# Tuning a minibinder against a hemerythrin-like protein

The target is the hemerythrin-like metal-binding protein from Sulfurimonas gotlandica.

Target sequence: MDDTHSEFLELLAKIKVCEDADFLPLFKKIIEHTRGHFSLEEGIMEKYNFNEAQVHIDEHKRLLGEMEYFYTNALKLPVFGESYIKYYAYDKFKDHIVTLDTQLATYLKDNNISI

Starting binder sequence: SRERERRRRLRRKLVKELLPIFRPTLRRLRELAAAAAEEGEEEEEVEEELAAQIEYLREIMLDPVEYFSRVYGVDYEEFKREIERGMAEVEAAQ

All structures and outcomes here are computed rather than measured, with the effect of each swap inferred from a predicted interface.

## 1. L18->N and F68->L

Binder L18 rests against target F70, while binder F68 meets target E66, F70 and Y88. What happens with L18->N and F68->L?

Result: Predicted binding is far weaker. Binder N18 only grazes target Y88, L68 has no lasting contact, and binder E17 loses its salt bridge to target K92. Uncovering the target's aromatic rings is a likely cost, though either swap could be responsible.

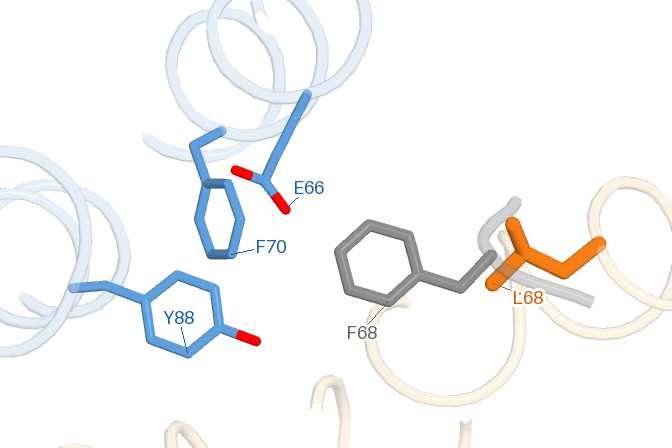
Binder F68->L is shown with target E66, F70 and Y88, with the old side chain gray, the new one orange and target residues blue. Only one of the repeated predictions is pictured each time, with dashes for its possible hydrogen bonds; only those that persist from model to model count as bonds in the text.

## 2. R28->K and V71->Y

Binder R28, on helix 1, leans on target V79, and binder V71, on helix 2, has no regular partner. How do R28->K and V71->Y fare?

Result: The variant ranks worse. Binder K28 still reaches target V79 and the tyrosine meets target R62, but binder L18 leaves target F70. The larger ring may shift the binder's seating.

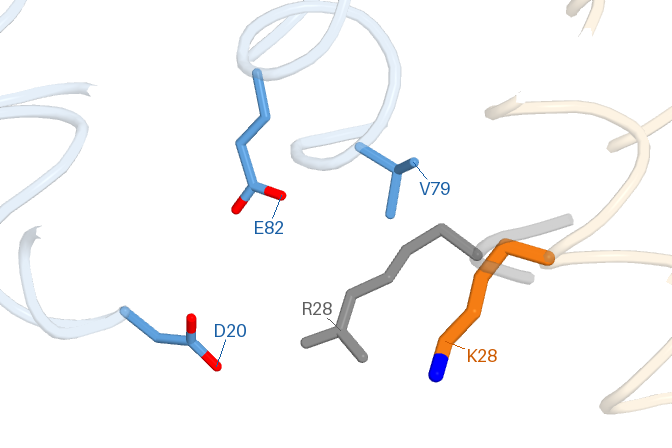
Binder R28->K is shown with target D20, V79 and E82.

## 3. Y56->L and I60->L

On binder helix 2, Y56 touches target K76, and I60 sits among target N73, L77 and F80. What do Y56->L and I60->L do?

Result: The modelled interface improves, and this variant becomes the parent sequence. Binder L56 contacts target L77, which binder L57 releases, while L60 keeps the isoleucine's neighbors. Leucine against leucine may be a better hydrophobic match, but neither swap is tested alone.

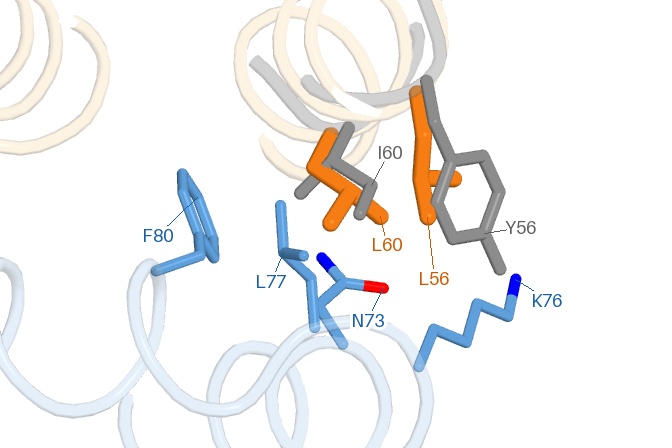
Binder I60->L and Y56->L are shown with target N73, K76, L77 and F80.

## 4. K13->R and P64->I

Binder K13 lies near another positive charge, target K92, and binder P64 touches target F70. Where do K13->R and P64->I leave the design?

Result: It ranks about the same, so the parent sequence stays. Arginine preserves the like-charge pairing. Binder I64 reaches target F80 as well as F70, but binder L18 loses F70, so gains and losses may cancel.

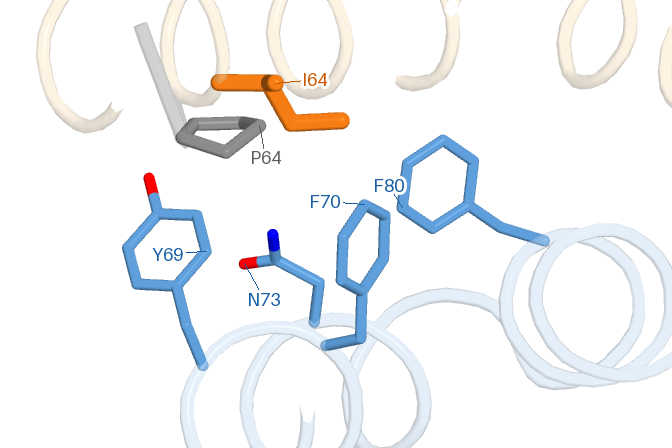
Binder P64->I is shown with target Y69, F70, N73 and F80.

## 5. E17->W and L60->Y

Binder E17 lies against target Y88 and forms a salt bridge with K92. Binder L60 contacts target N73, L77 and F80. What follows from E17->W and L60->Y?

Result: The pair is computed to be highly unfavorable. Both rings keep the old neighbors, and the tyrosine adds target K76, but tryptophan cannot form the salt bridge. The missing charge pair, crowding at position 60, or both may outweigh the added contact.

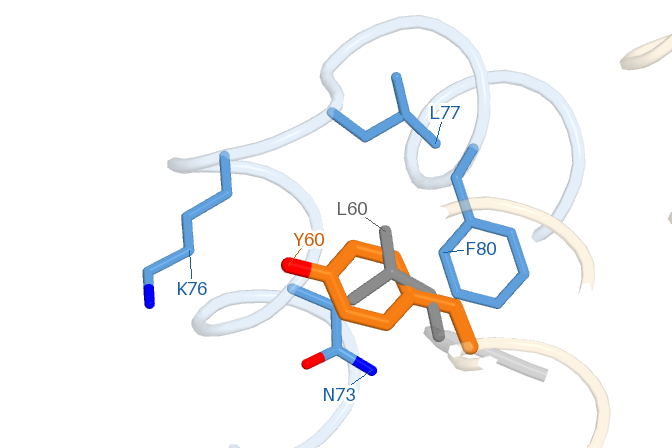
Binder L60->Y is shown with target N73, K76, L77 and F80.

## 6. L56->I and F68->Y

Binder L56 touches target L77, and binder F68 spans target E66, F70 and Y88. How does the interface respond to L56->I and F68->Y?

Result: The modelled interface deteriorates sharply. Binder I56 retains target L77. Binder Y68 hydrogen-bonds to target E66 but leaves both aromatic partners, and binder I21 also loses target F70. The added hydroxyl plausibly draws the ring out of a hydrophobic niche.

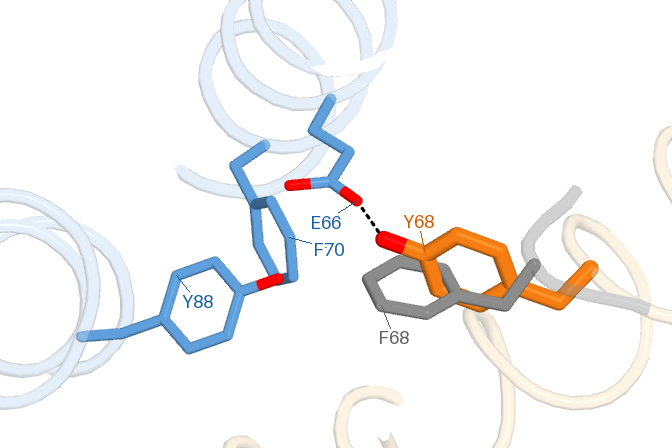
Binder F68->Y is shown with target E66, F70 and Y88.

## 7. L18->N and L32->A

On binder helix 1, L18 contacts target F70, while L32 just brushes target V79. What comes of L18->N with L32->A?

Result: This variant ranks far worse. Binder N18 only skims target F70 and Y88, and A32 has no stable contact. Both variants carrying N18 fare poorly, suggesting that a small polar amide suits this aromatic surface badly, although each includes a second swap.

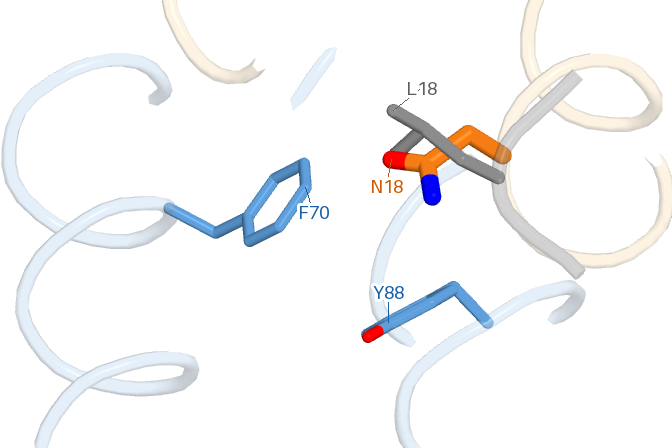
Binder L18->N is shown with target F70 and Y88.

## 8. Q53->W and V71->S

Binder Q53 grazes target L77, and in the current parent sequence V71 touches target R62. What is the effect of Q53->W and V71->S?

Result: Predicted binding is essentially unchanged, and neither swap is kept. The tryptophan still scarcely reaches target L77, and the serine maintains contact with R62. These positions seem to lie at a tolerant edge of the interface.

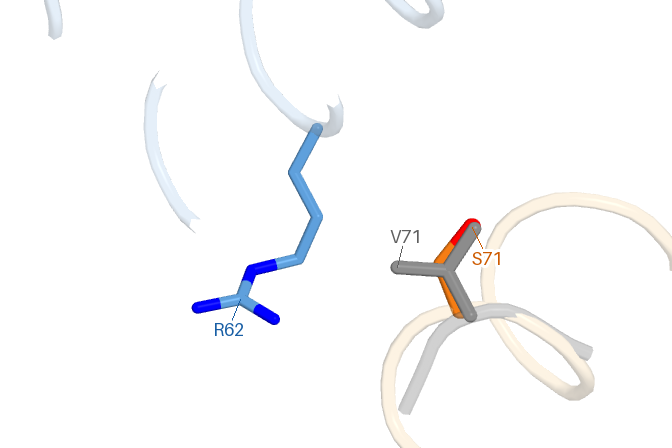
Binder V71->S is shown with target R62.

## 9. E66->Y and R70->K

The binder's own E66 and R70, on helix 2, make no sustained contact with the target. How do E66->Y and R70->K rank?

Result: They rank about level with the parent sequence, which is retained. Neither new side chain engages the target, which probably explains the indifference.

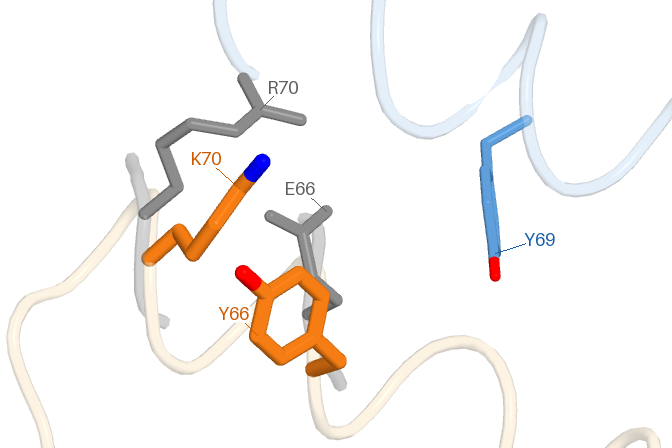
Binder R70->K and E66->Y are shown with target Y69.

## 10. I21->Q and T25->Y

Binder I21 nestles among target F70, F80, S83, Y84 and Y88. One helical turn along, T25 touches target V79 and F80 and hydrogen-bonds to S83. What do I21->Q and T25->Y bring?

Result: They are expected to hurt severely. The binder can no longer be placed reliably, so its new contacts are unknown. Burying an amide among aromatic rings could be costly, as could forcing tyrosine into a threonine's space.

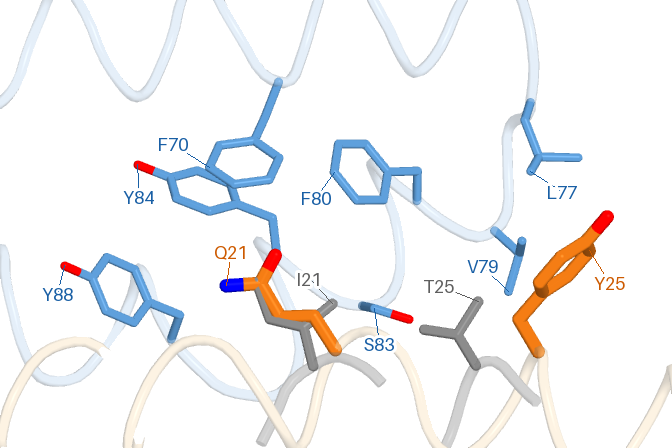
Binder I21->Q and T25->Y are shown with target F70, L77, V79, F80, S83, Y84 and Y88.

## 11. M61->H and V71->I

On binder helix 2, M61 lies against target F80 and V71 against target R62. What happens after M61->H and V71->I?

Result: Predicted binding is much weaker, and no dependable arrangement of the complex emerges. Rigid, polar histidine may be a poor substitute for flexible methionine beside a phenyl ring, though the isoleucine may contribute too.

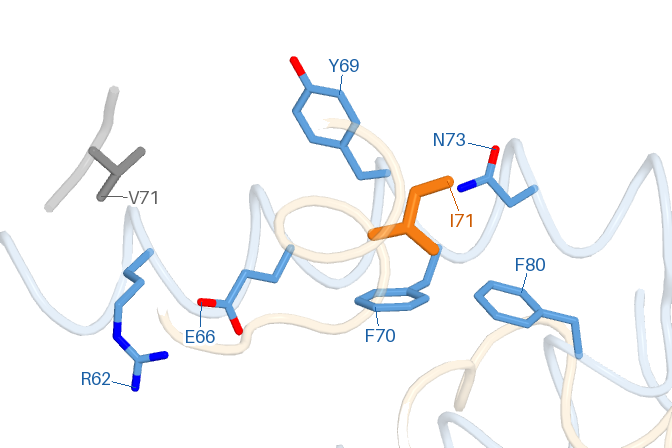
Binder V71->I, with the variant overlaid on the parent's pose, is shown with target R62, E66, Y69, F70, N73 and F80.

## 12. A37->I

Binder A37, on helix 1, has no consistent target partner. What does the bulkier side chain of A37->I do?

Result: The swap is computed to be roughly neutral and is not adopted. Binder Y72 gains a hydrogen bond to target K92, but the isoleucine itself appears too distant to engage the target.

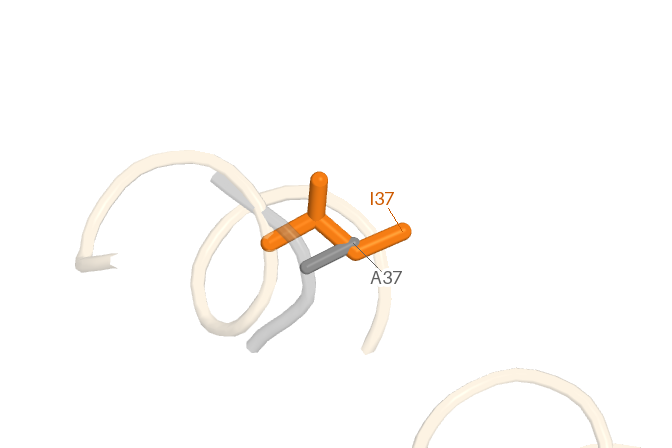
Binder A37->I is shown, with no target residue near enough to draw.

## 13. E17->I and L32->E

Binder E17 pairs with target K92 and touches Y88, while binder L32 skims target V79. How do E17->I and L32->E compare with the parent sequence?

Result: They rank far worse. Binder I17 keeps target Y88 but forfeits the salt bridge, and E32 remains marginal. As in variant 5, a large decline accompanies removal of the glutamate at 17, which points to the charge pair without isolating it.

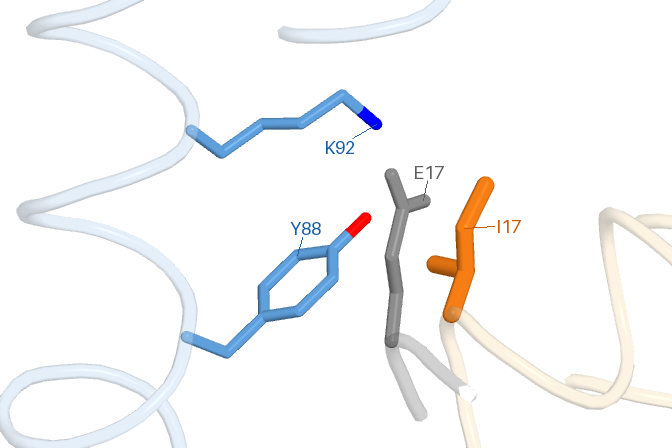
Binder E17->I is shown with target Y88 and K92.

## 14. I21->W and R27->V

Binder I21 is surrounded by target F70, F80, S83, Y84 and Y88, whereas binder R27 has no settled contact. What about I21->W with R27->V?

Result: The modelled interface deteriorates greatly. Binder W21 trades target S83 for Y87, binder L18 loses target F70, and binder T25 loses target F80. Tryptophan is probably too large for this site and displaces its neighbors. Binder V27 stays uninvolved.

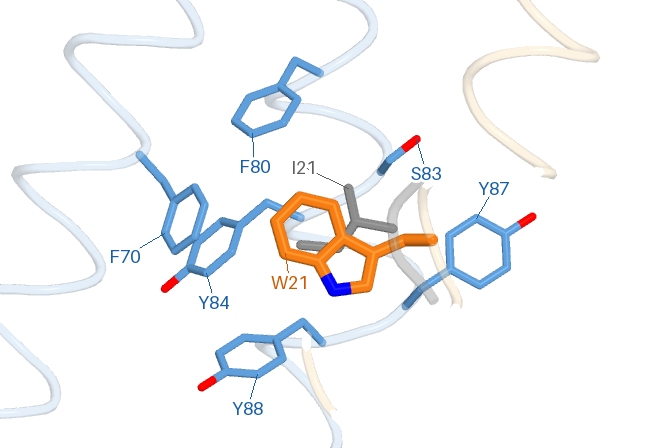
Binder I21->W is shown with target F70, F80, S83, Y84, Y87 and Y88.

## 15. P24->G and T25->S

Binder P24 rests on target Y87. Binder T25 touches target V79 and F80 and hydrogen-bonds to S83. What follows from P24->G and T25->S?

Result: Predicted binding is stronger, and both swaps enter the parent sequence. Binder S25 bonds to target S83 through both backbone and side chain. Binder G24 only brushes target S83 and Y87, while binder P20 takes up Y87. Smaller residues may let helix 1 settle closer here, even though binder L18 and P64 lose target F70.

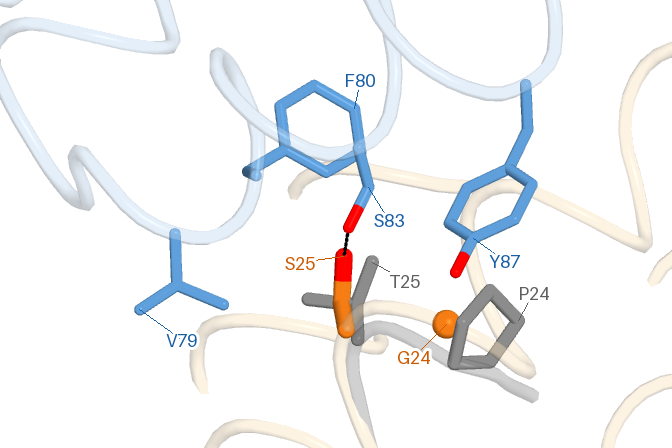
Binder T25->S and P24->G are shown with target V79, F80, S83 and Y87.

## 16. L18->F and L29->Y

Binder L18 now touches target Y88, and binder L29 touches target V79. How do the aromatic swaps L18->F and L29->Y fare?

Result: Together they are expected to hurt. Both positions keep their partners and the tyrosine adds target L77, but binder Y67 loses target E66 and Y69, and binder F68 loses target F70. Extra bulk on helix 1 may lever part of helix 2 away.

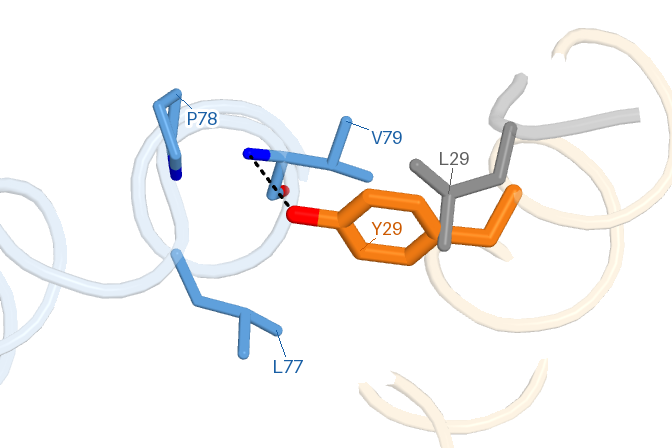
Binder L29->Y is shown with target L77, P78 and V79.

## 17. P64->S

Binder P64, within helix 2, now lies against target Y69. What does P64->S do?

Result: The swap is computed to be favorable and joins the parent sequence. Binder S64 hydrogen-bonds to target Y69 through backbone and side chain, while binder S25 and Y67 gain bonds to the backbones of target V79 and G65, respectively. Serine offers a hydroxyl and a backbone NH that proline lacks, a likely source of the gain.

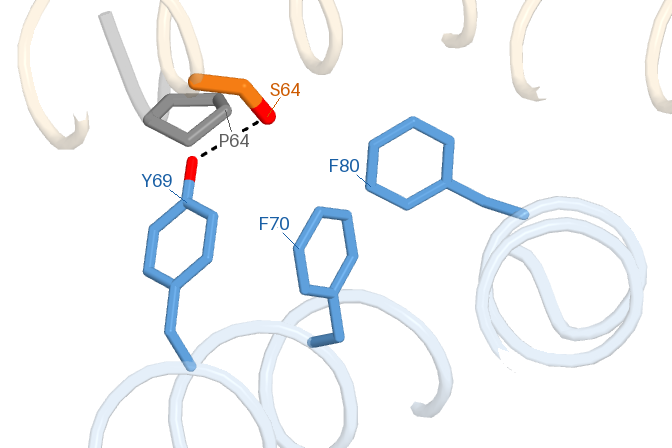
Binder P64->S is shown with target Y69, F70 and F80.

## 18. K13->Q and S64->T

Binder K13 remains near the positive charge of target K92, and binder S64 bonds to target Y69. Where do K13->Q and S64->T lead?

Result: Predicted binding hardly moves, and the parent sequence stands. Glutamine removes the like-charge pairing, and threonine keeps the bonds to target Y69. Target F80 gains binder F22 but loses binder I21 and M61, so the changes may offset one another.

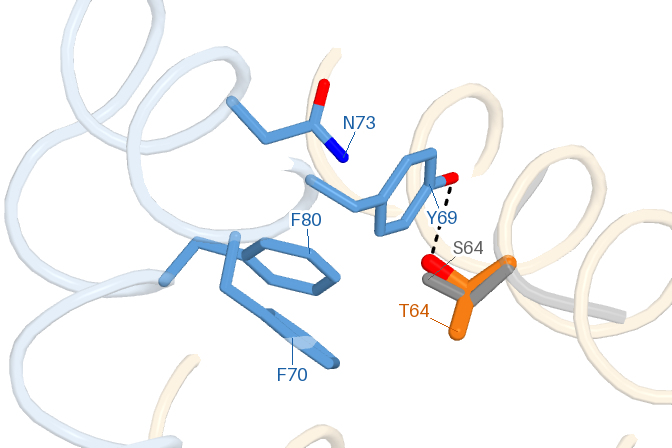
Binder S64->T is shown with target Y69, F70, N73 and F80.

## 19. L60->Q and D63->E

Binder L60 contacts target N73, L77 and F80, and binder D63 bonds to target Y69 through backbone and side chain. What comes of L60->Q and D63->E?

Result: The variant ranks about the same and is not carried forward. Binder Q60 keeps its neighbors and adds hydrogen bonds to target N73, while E63 retains only the backbone bond to target Y69. One site's gain may balance the other's loss.

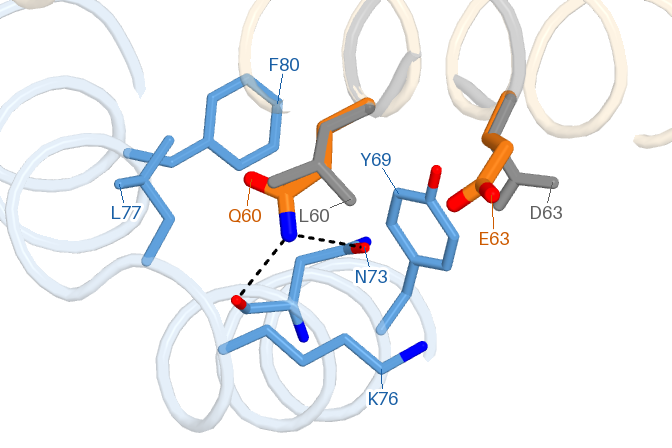
Binder L60->Q and D63->E are shown with target Y69, N73, K76, L77 and F80.

## What this target wants from a binder

The best design is variant 17, which carries P24->G, T25->S, Y56->L, I60->L and P64->S. It ranks far better than the start, and its interface is predicted with confidence.

Final sequence: SRERERRRRLRRKLVKELLPIFRGSLRRLRELAAAAAEEGEEEEEVEEELAAQIELLRELMLDSVEYFSRVYGVDYEEFKREIERGMAEVEAAQ

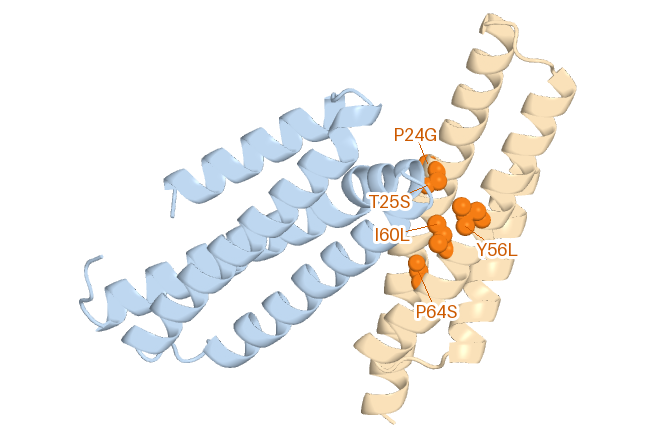
The final complex is shown with the target pale blue, the binder pale orange and side chains that differ from the start as orange spheres.

The predictions favor a closely fitted hydrophobic center. Binder I21 sits among target F70, F80, Y84 and Y88, binder F68 covers target F70 and Y88, and binder M61 meets target F80. Leucines at binder 56 and 60 suit target L77, though glutamine appears tolerated at 60. Leucine is also preferred at binder 18, although the final contacts do not explain why.

Around that center, the predictions favor glutamate at binder 17 opposite target K92, glycine at 24 with serine at 25 beside target S83, and a small hydroxyl side chain at 64 for target Y69. Binder positions 37, 53, 66 and 70 accept the swaps tried with little effect.

The predictions disfavor polar replacements at binder 18, 21 and 61, large rings at 18 and 21, loss of the charge at 17, and leucine or tyrosine at 68. These warnings all come from paired swaps, so the share of each position remains an inference.